Target, a metal-dependent hydrolase from Eubacteriales: MSVEQITGLVLTHHDHDHMGSAAEIKRINPHLKIYASAVEAPYISAHEKPLRLRQAEEMQEILPPEQQDFGKAFCEMLRRVEPVQVDVFLRDEELMDWCGGCRIIATPGHTPGHISLLMEKESIVITGDAFVLEDGKPAIANPQFTLDIEQATESMEKLLSLKAKAYYCYHGGLLV

Starting antibody Fv, with heavy (HC) and light (LC) chains each numbered sequentially: VH: QVQLQESGPGLVKPSQTLSLTCSFSGFSISSPTSSYGWIRQPSGKGLEWLAYISYDGTKRYNPSLKSRLTISKDTSKNQVSLKITSVTAADTAVYFCARIIVHVIAYWGQGTLVTVSS VL: DIQMTQSTSSLSASVGDRVTITCRASQRIHNMFAWYQQKPGKAVKLLIYYASTVRSGVPSRFSGSGSGTDYTLTISSLQQEDFATYFCQQSLRPPWTFGQGTKLEIK

Predicted complex (target, then binder):
């Protein structure tokens, strides 16, 4: 599949490792539609300063001396994440015609506008960072960086309550 | 250089409302990245978290006191406040305000003693 | 609620001693854990956050370790100014809870 054949790209949230090359792909294929939640969109587009960047900048105040250079480099890397405009806003429980039926599930906590995807026919959940696998078991993704841990816990429990046949986690792999 | 200073009434009668204010210097609470909270310590006892207000205005309260607590933030005065309604002798404690950075209580005030007595 | 237990409420030691203070959580807290130092008439100080990260400005003789439910604060060579009460705290799940404290006293 060439980049020119891709018609849409779904972003679960604005973290640098989940935005990937979205802006580069959009330049190669200007007809590509970028999908994300309305809550996440200002951070994806950098109309508002990304919350992860604000968090990293504030953490610098308490980092020990041996970590300060790493912290500065991390902030610079976050500043260099290329923004992309969101073309289509996704809503909680919205059913998309993707893959024979894809339901959008709001899973806030890791970031405020985080979403996950349920492929209803296959009973497959794409979690994003709503949870990860730690020793084969569900866990909160990077609790140190999770903006609202209580909300993230509720979102993870919401996804697990679906009793899907499979959960694909961006970090930690597959849960069946 | 960030300093937090609690102020409060010192003495409050039972059934009244206890009002506490935390004033910040060296830092503006209009910054959208920190959270602010209140912790108390009854004499000779441990620390008890009471409440926080997060950067986006979300408020969280200790469930054991939640109906009696109100936390608020006044950016124009650079102050965070706590109210506790219907106080009893059990509310006698040293009260601390705090600045929270990424789930860490990074800065504490020096504390202010409040005594609830007839 | 997550209970935090410091099994030792008071500990006597001499200047130069290596001191260890322990804290146990009632469930796994994924290193969302901090140590604080309290002295009379002083603001409480953050020493260690995320279980093992030493806050800027804290002397290198302080260290933290542990994971899961068991966490430890170590002072490698006790100084006169280290006599204080030490509290552990979990920040994984509200209500945030503290251990009852360990008072470190001069022997």
């Amino acid at each position: 599949m060439s980049v020119e054949q891709i018609t849409g790209l779904v972003l679960t949230h604005h973290d640098h490792d989940h935005m990937g090359s979205a802006a580069e792909i959009k330049r190669i294929n200007p007809h590509l539609k970028i999908y994300a939640s309305a809550v996440e969109a200002p951070y994806i587009s950098a109309h508002e300063k990304p919350l992860r960047l604000r968090q990293a900048e504030e953490m610098q105040e308490i980092l020990p001396p041996e970590q300060q250079d790493f912290g500065k480099a991390f902030c610079e890397m976050l500043r260099r994440v290329e923004p992309v405009q969101v073309d289509v806003f996704l809503r909680d429980e919205e059913l998309m015609d993707w893959c024979g039926g894809c339901r959008i599930i709001a899973t806030p906590g890791h970031t405020p506008g985080h979403i996950s995807l349920l492929m209803e026919k296959e009973s497959i959940v794409i979690t994003g960072d709503a949870f990860v696998l730690e020793d084969g078991k569900p866990a909160i993704a990077n609790p140190q960086f999770t903006l609202d841990i209580e909300q993230a816990t509720e979102s993870m429990e919401k996804l697990l309550s679906l009793k899907a046949k499979a959960y694909y986690c961006y970090h930690g792999g597959l849960l069946v | 250089q960030v300093q937090l200073q609690e102020s409060g009434p010192g003495l409050v009668k039972p059934s009244q409302t206890l009002s506490l204010t935390c004033s910040f210097s060296g830092f503006s609470i209009s910054s959208p990245t920190s959270s602010y909270g209140w912790i108390r310590q009854p004499s000779g006892k441990g620390l008890e978290w009471l409440a926080y207000i997060s950067y986006d205005g979300t408020k969280r309260y200790n469930p054991s006191l939640k109906s009696r607590l109100t936390i608020s933030k006044d950016t124009s005065k650079n102050q965070v406040s706590l109210k506790i309604t219907s106080v009893t002798a059990a509310d006698t404690a040293v009260y601390f305000c705090a600045r929270i950075i990424v789930h860490v209580i990074a800065y504490w005030g020096q504390g202010t003693l409040v005594t609830v007595s007839s | 609620d997550i209970q935090m237990t410091q099994s030792t409420s008071s500990l006597s030691a001499s200047v130069g001693d290596r001191v260890t203070i322990t804290c146990r959580a009632s469930q796994r807290i994924h290193n969302m854990f901090a140590w604080y130092q309290q002295k009379p008439g002083k603001a409480v100080k953050l020493l260690i956050y995320y279980a093992s990260t030493v806050r800027s400005g804290v002397p290198s003789r302080f260290s933290g370790s542990g994971s899961g439910t068991d966490y430890t604060l170590t002072i490698s060579s006790l100084q006169q100014e280290d006599f204080a009460t030490y509290f552990c705290q979990q920040s994984l799940r509200p209500p945030w809870t503290f251990g009852q404290g360990t008072k470190l006293e001069i022997k």

All structures and effects on binding were computational predictions, and none was tested experimentally.

## Step 1: HC S34T

HC S34T, in CDR-H1, left predicted affinity about the same. Serine hydrogen-bonded to target E58 through both its backbone and its side chain, and threonine, which retains the hydroxyl, did likewise. The salt bridge from HC R99 to target E58 was lost without evident cost. The starting sequence remained the working design.

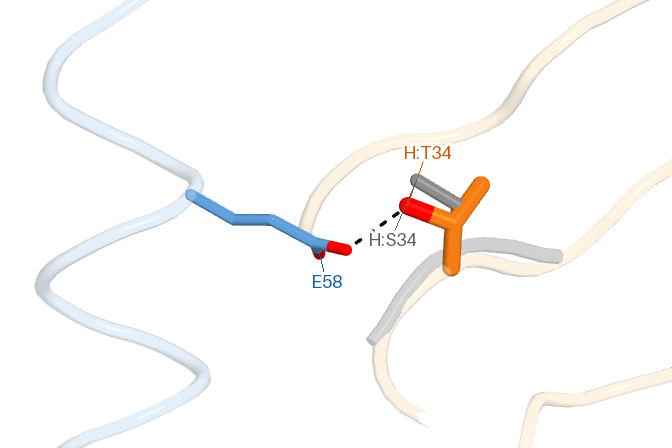
HC S34T beside target E58, with the old side chain in gray, the new one in orange and the target in blue. Dashes in these pictures mark polar contacts in a single prediction; the text counts only contacts that most of the models share.

## Step 2: HC Y55P

In CDR-H2, HC Y55P made no appreciable difference to predicted binding. Tyrosine had only grazed target L51, P112 and L147, and proline made no lasting contact. Elsewhere, LC S56 lost its hydrogen bond to the backbone of target E61. The aromatic ring apparently contributed little in this background, and the mutation was not kept.

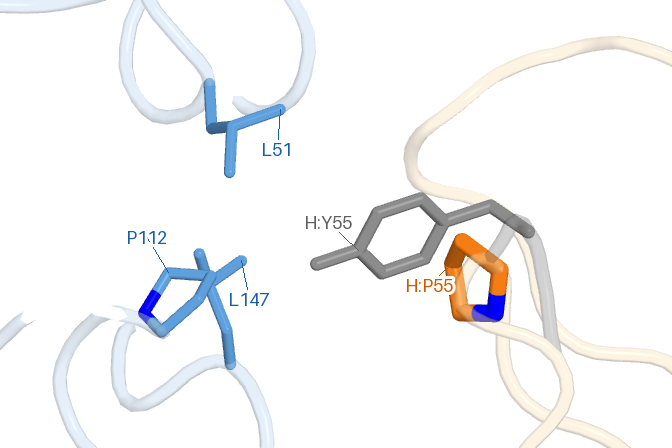
HC Y55P with target L51, P112 and L147.

## Step 3: HC I101M

Predicted affinity was lower with HC I101M, in CDR-H3. Isoleucine had rested against target E58 and E61, whereas the methionine variant could not be placed reliably on the target, so its contacts gave no explanation. A compact, branched side chain may support this loop better than a longer, flexible one. Isoleucine was retained.

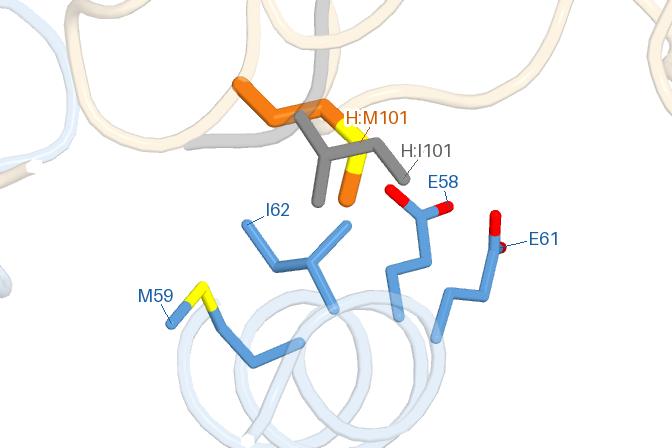
HC I101M with target E58, M59, E61 and I62.

## Step 4: LC M32D

The CDR-L1 mutation LC M32D was predicted to diminish binding sharply. Methionine had lain against target P143 and Q144, and no dependable bound structure emerged with aspartate. One plausible cause was that a short, charged side chain would cover the proline ring poorly and be costly to shield from water. The mutation was discarded.

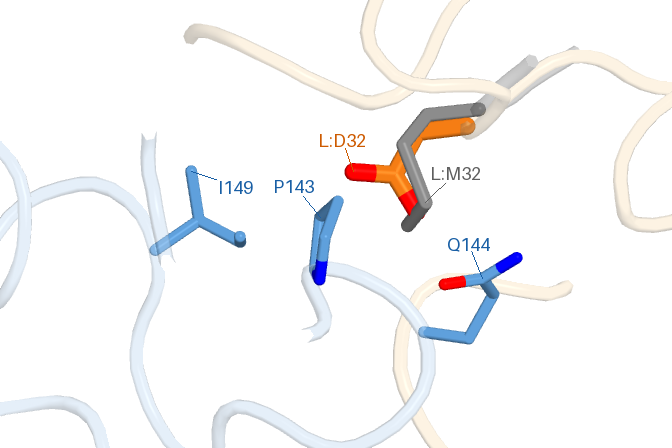
LC M32D with target P143, Q144 and I149.

## Step 5: HC T33H

HC T33H, in CDR-H1, lowered predicted affinity. Threonine had fitted against target R54 and E58 and hydrogen-bonded to the glutamate. The binding geometry of the histidine variant was uncertain, so new contacts could not be assigned. Its larger ring may have been unable to reproduce the close approach of a small polar group. The working design kept threonine.

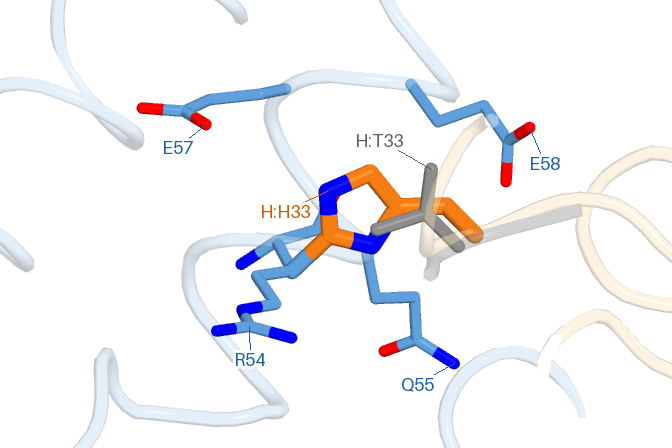
HC T33H with target R54, Q55, E57 and E58.

## Step 6: LC L92W

LC L92W, in CDR-L3, was predicted to boost binding. Leucine had scarcely reached target I149, while tryptophan settled against both P143 and I149. The broad indole ring probably covered this nonpolar patch more fully. Neighboring LC R93 also gained a hydrogen bond to target T153, although HC R99 lost its salt bridge with target E58. This variant became the working design.

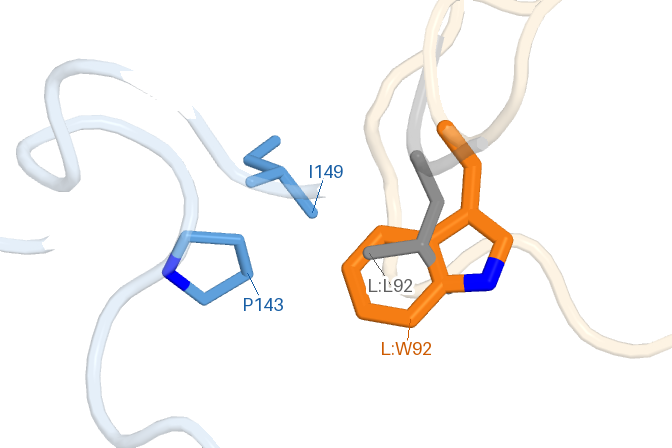
LC L92W with target P143 and I149.

## Step 7: HC S31Q

Predicted affinity was essentially unchanged by HC S31Q, in CDR-H1. Serine had made only glancing contact with target R54, and glutamine found no steady partner despite its longer reach, which suggested a peripheral position. The hydrogen bond between LC R93 and target T153 also disappeared. The mutation was not carried forward.

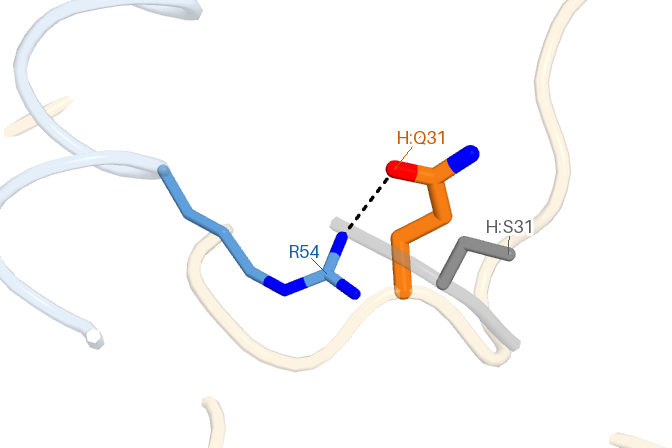
HC S31Q with target R54.

## Step 8: LC S56P

With LC S56P, in CDR-L2, predicted binding stayed level with that of the working design. Serine had hydrogen-bonded to the backbone of target E61 and I62 and leaned against I62. Proline, which has neither a hydroxyl nor a backbone NH, gave up those bonds and lay along target I62, L63 and P64.

Elsewhere, HC R99 regained its salt bridge with target E58 and HC V104 met target I62, while LC R55 and LC R93 lost their respective contacts with target I62 and T153. Gains and losses appeared to cancel, and serine stayed.

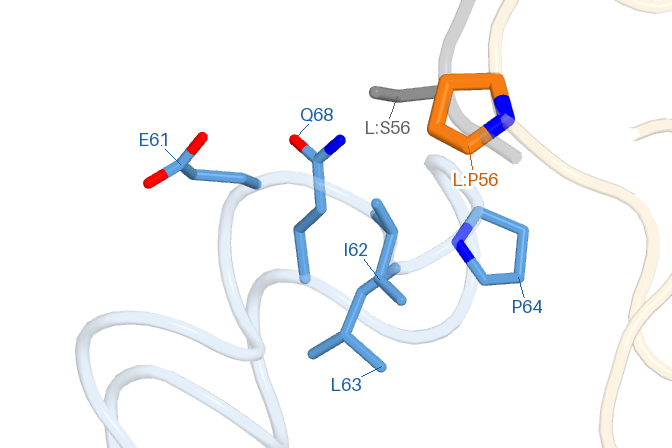
LC S56P with target E61, I62, L63, P64 and Q68.

## Step 9: HC T33N

HC T33N had little effect on predicted affinity. Threonine had contacted target R54 and hydrogen-bonded to E58. Asparagine instead bonded to the backbone of target L51 and R54 and sat against R54, Q55 and E58, and the salt bridge from HC R99 to target E58 returned. Taken with step 5, this suggested that the position accepted small polar side chains more readily than a ring. Threonine remained in place.

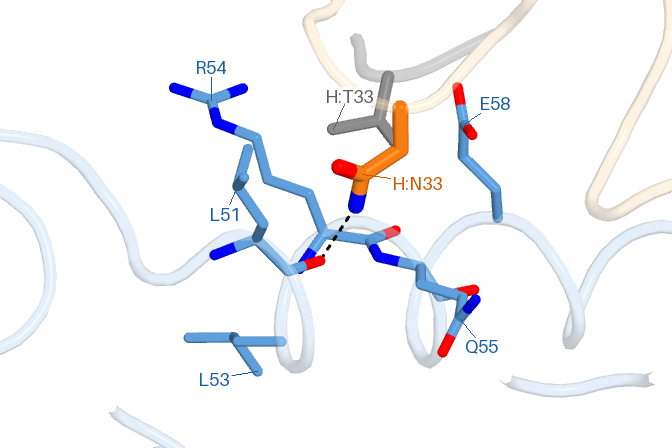
HC T33N with target L51, L53, R54, Q55 and E58.

## Step 10: LC P94T

Predicted affinity was higher with LC P94T, in CDR-L3. In the working design, proline only brushed target E150. Threonine pressed against that glutamate and hydrogen-bonded to it through both backbone and side chain. The substitution freed a backbone NH and added a hydroxyl, both suitable donors for a carboxylate, which likely explained the gain. It joined LC L92W in the working design.

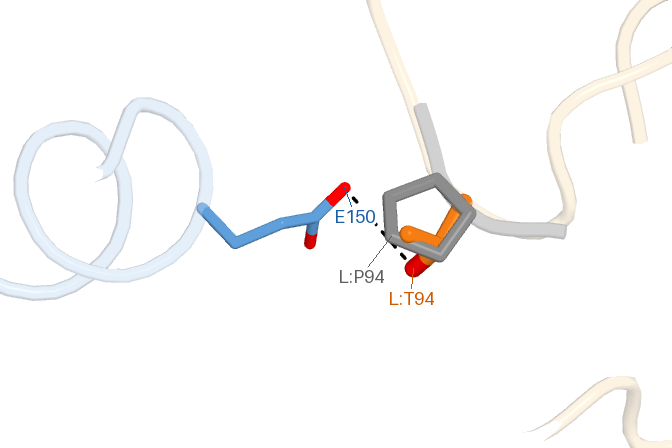
LC P94T with target E150.

## Step 11: HC V102S

In CDR-H3, HC V102S raised predicted affinity. Valine had been nestled against target Q55 and M59, and serine preserved the M59 contact while hydrogen-bonding to Q55. A small hydroxyl-bearing residue seemed to suit the glutamine amide better than a purely nonpolar one. In addition, HC Y55 closed in on target L51, and LC Y49 lost contact with target M59. The mutation was adopted.

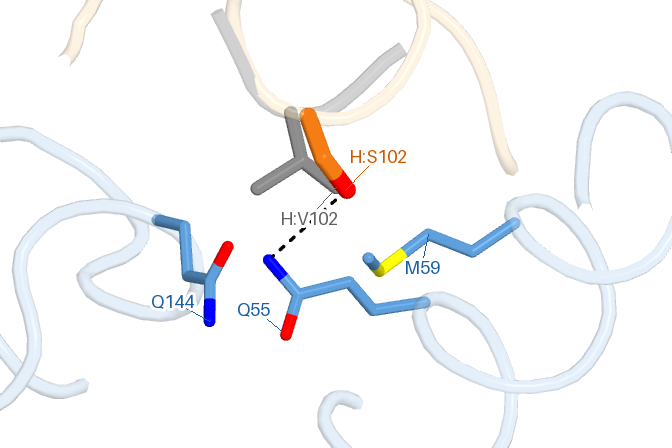
HC V102S with target Q55, M59 and Q144.

## Step 12: LC S56D

LC S56D was about neutral for predicted binding. Aspartate preserved both the main-chain hydrogen bond and the packing with target I62, but lacked serine's bond to the backbone of target E61. LC Y49 recovered its contact with target M59. Since serine, proline and aspartate all fared similarly, this position appeared tolerant. The working design was unchanged.

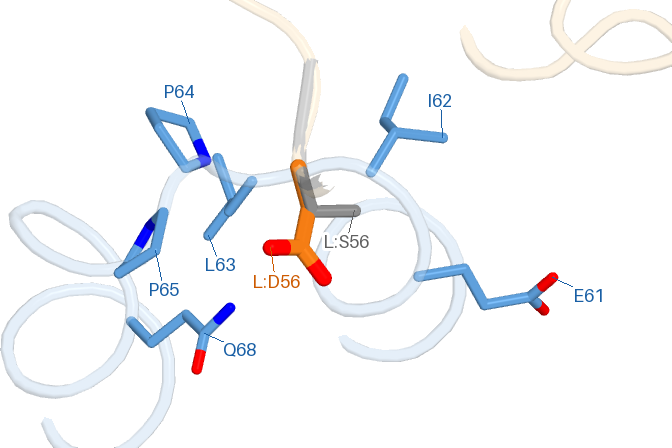
LC S56D with target E61, I62, L63, P64, P65 and Q68.

## Step 13: HC S102F

With HC S102F, predicted affinity was far lower. Phenylalanine contacted target Q55 and M59 but could not form serine's hydrogen bond to Q55. Valine had also lacked that bond and trailed serine, consistent with a preference for a small polar residue. The bulk of the ring may have added a penalty, though the contacts alone did not establish this. Serine was retained.

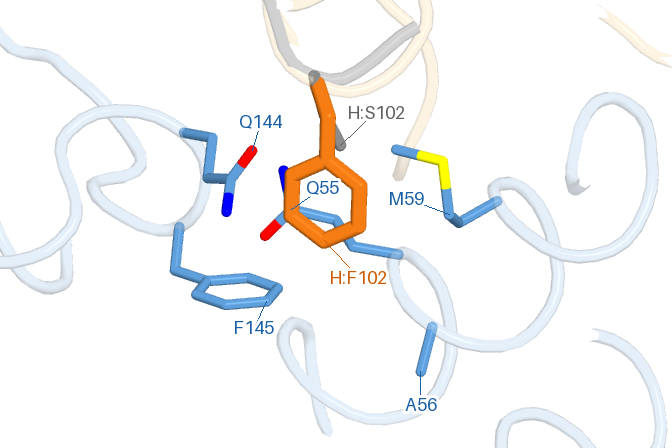
HC S102F with target Q55, A56, M59, Q144 and F145.

## Step 14: HC P32G

The CDR-H1 mutation HC P32G was predicted to boost binding. Proline had rested on target R54, whereas glycine only skimmed R54 and E58, so the direct contacts did not account for the gain. Exchanging a rigid residue for a flexible one may have let neighboring HC T33 and S34 sit more favorably against the target helix. The mutation was kept.

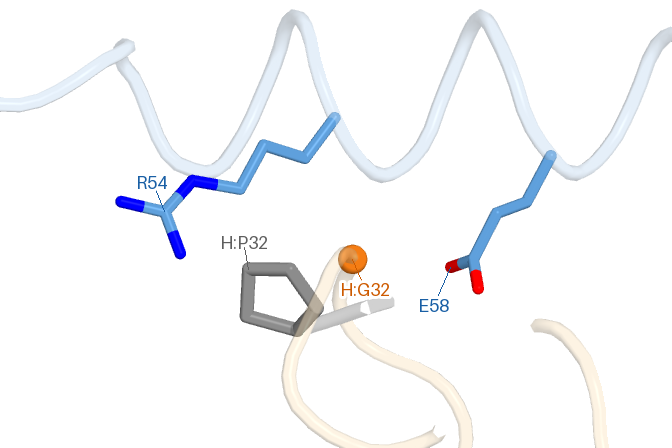
HC P32G with target R54 and E58.

## Final design and interface preferences

The best design of the series combined HC P32G/V102S with LC L92W/P94T, and its predicted affinity was far higher than that of the starting Fv.

Final sequence: VH: QVQLQESGPGLVKPSQTLSLTCSFSGFSISSGTSSYGWIRQPSGKGLEWLAYISYDGTKRYNPSLKSRLTISKDTSKNQVSLKITSVTAADTAVYFCARIISHVIAYWGQGTLVTVSS VL: DIQMTQSTSSLSASVGDRVTITCRASQRIHNMFAWYQQKPGKAVKLLIYYASTVRSGVPSRFSGSGSGTDYTLTISSLQQEDFATYFCQQSWRTPWTFGQGTKLEIK

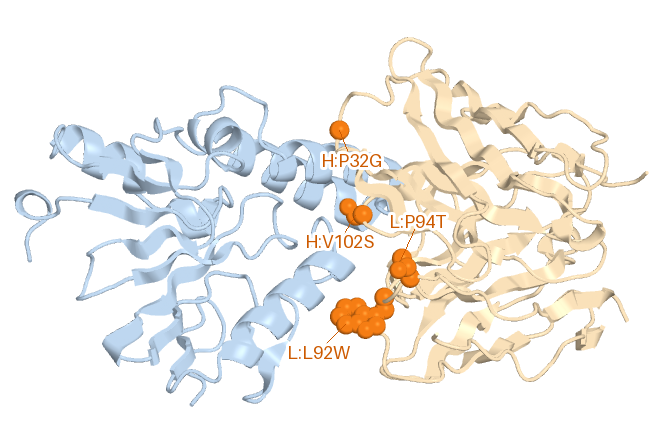
The whole final complex, with the target in pale blue, the binder in pale orange and side chains that differ from the start as orange spheres.

In the confidently predicted final complex, the binder engaged two main regions of the target. The first was the helix and adjoining loop from L51 to P64. HC R99 formed salt bridges with target E58 and E61, supported by hydrogen bonds from HC T33 and S34 to the former and HC Y107 to the latter. HC I101 and LC Y49, Y50, T53 and R55 together covered target M59, I62 and P64. The second region ran from target I140 to T153. There, LC M32 and W92 and HC H103 covered the surface around target P143 and I149, HC R60 paired with target D148, and LC T94 bonded to target E150. Several of these binder residues were never varied, so their roles were inferred from structure alone.

Along the first region, the predictions favored small polar side chains at HC 33, 34 and 102, isoleucine over methionine at HC 101, and glycine over proline at HC 32. Along the second, they favored a large aromatic residue at LC 92, nonpolar methionine at LC 32 and a hydrogen-bond donor at LC 94. The substitutions tried at HC 31, HC 55 and LC 56 mattered little. The predictions weighed against histidine at HC 33 and, most strongly, against negatively charged aspartate at LC 32 and bulky phenylalanine at HC 102.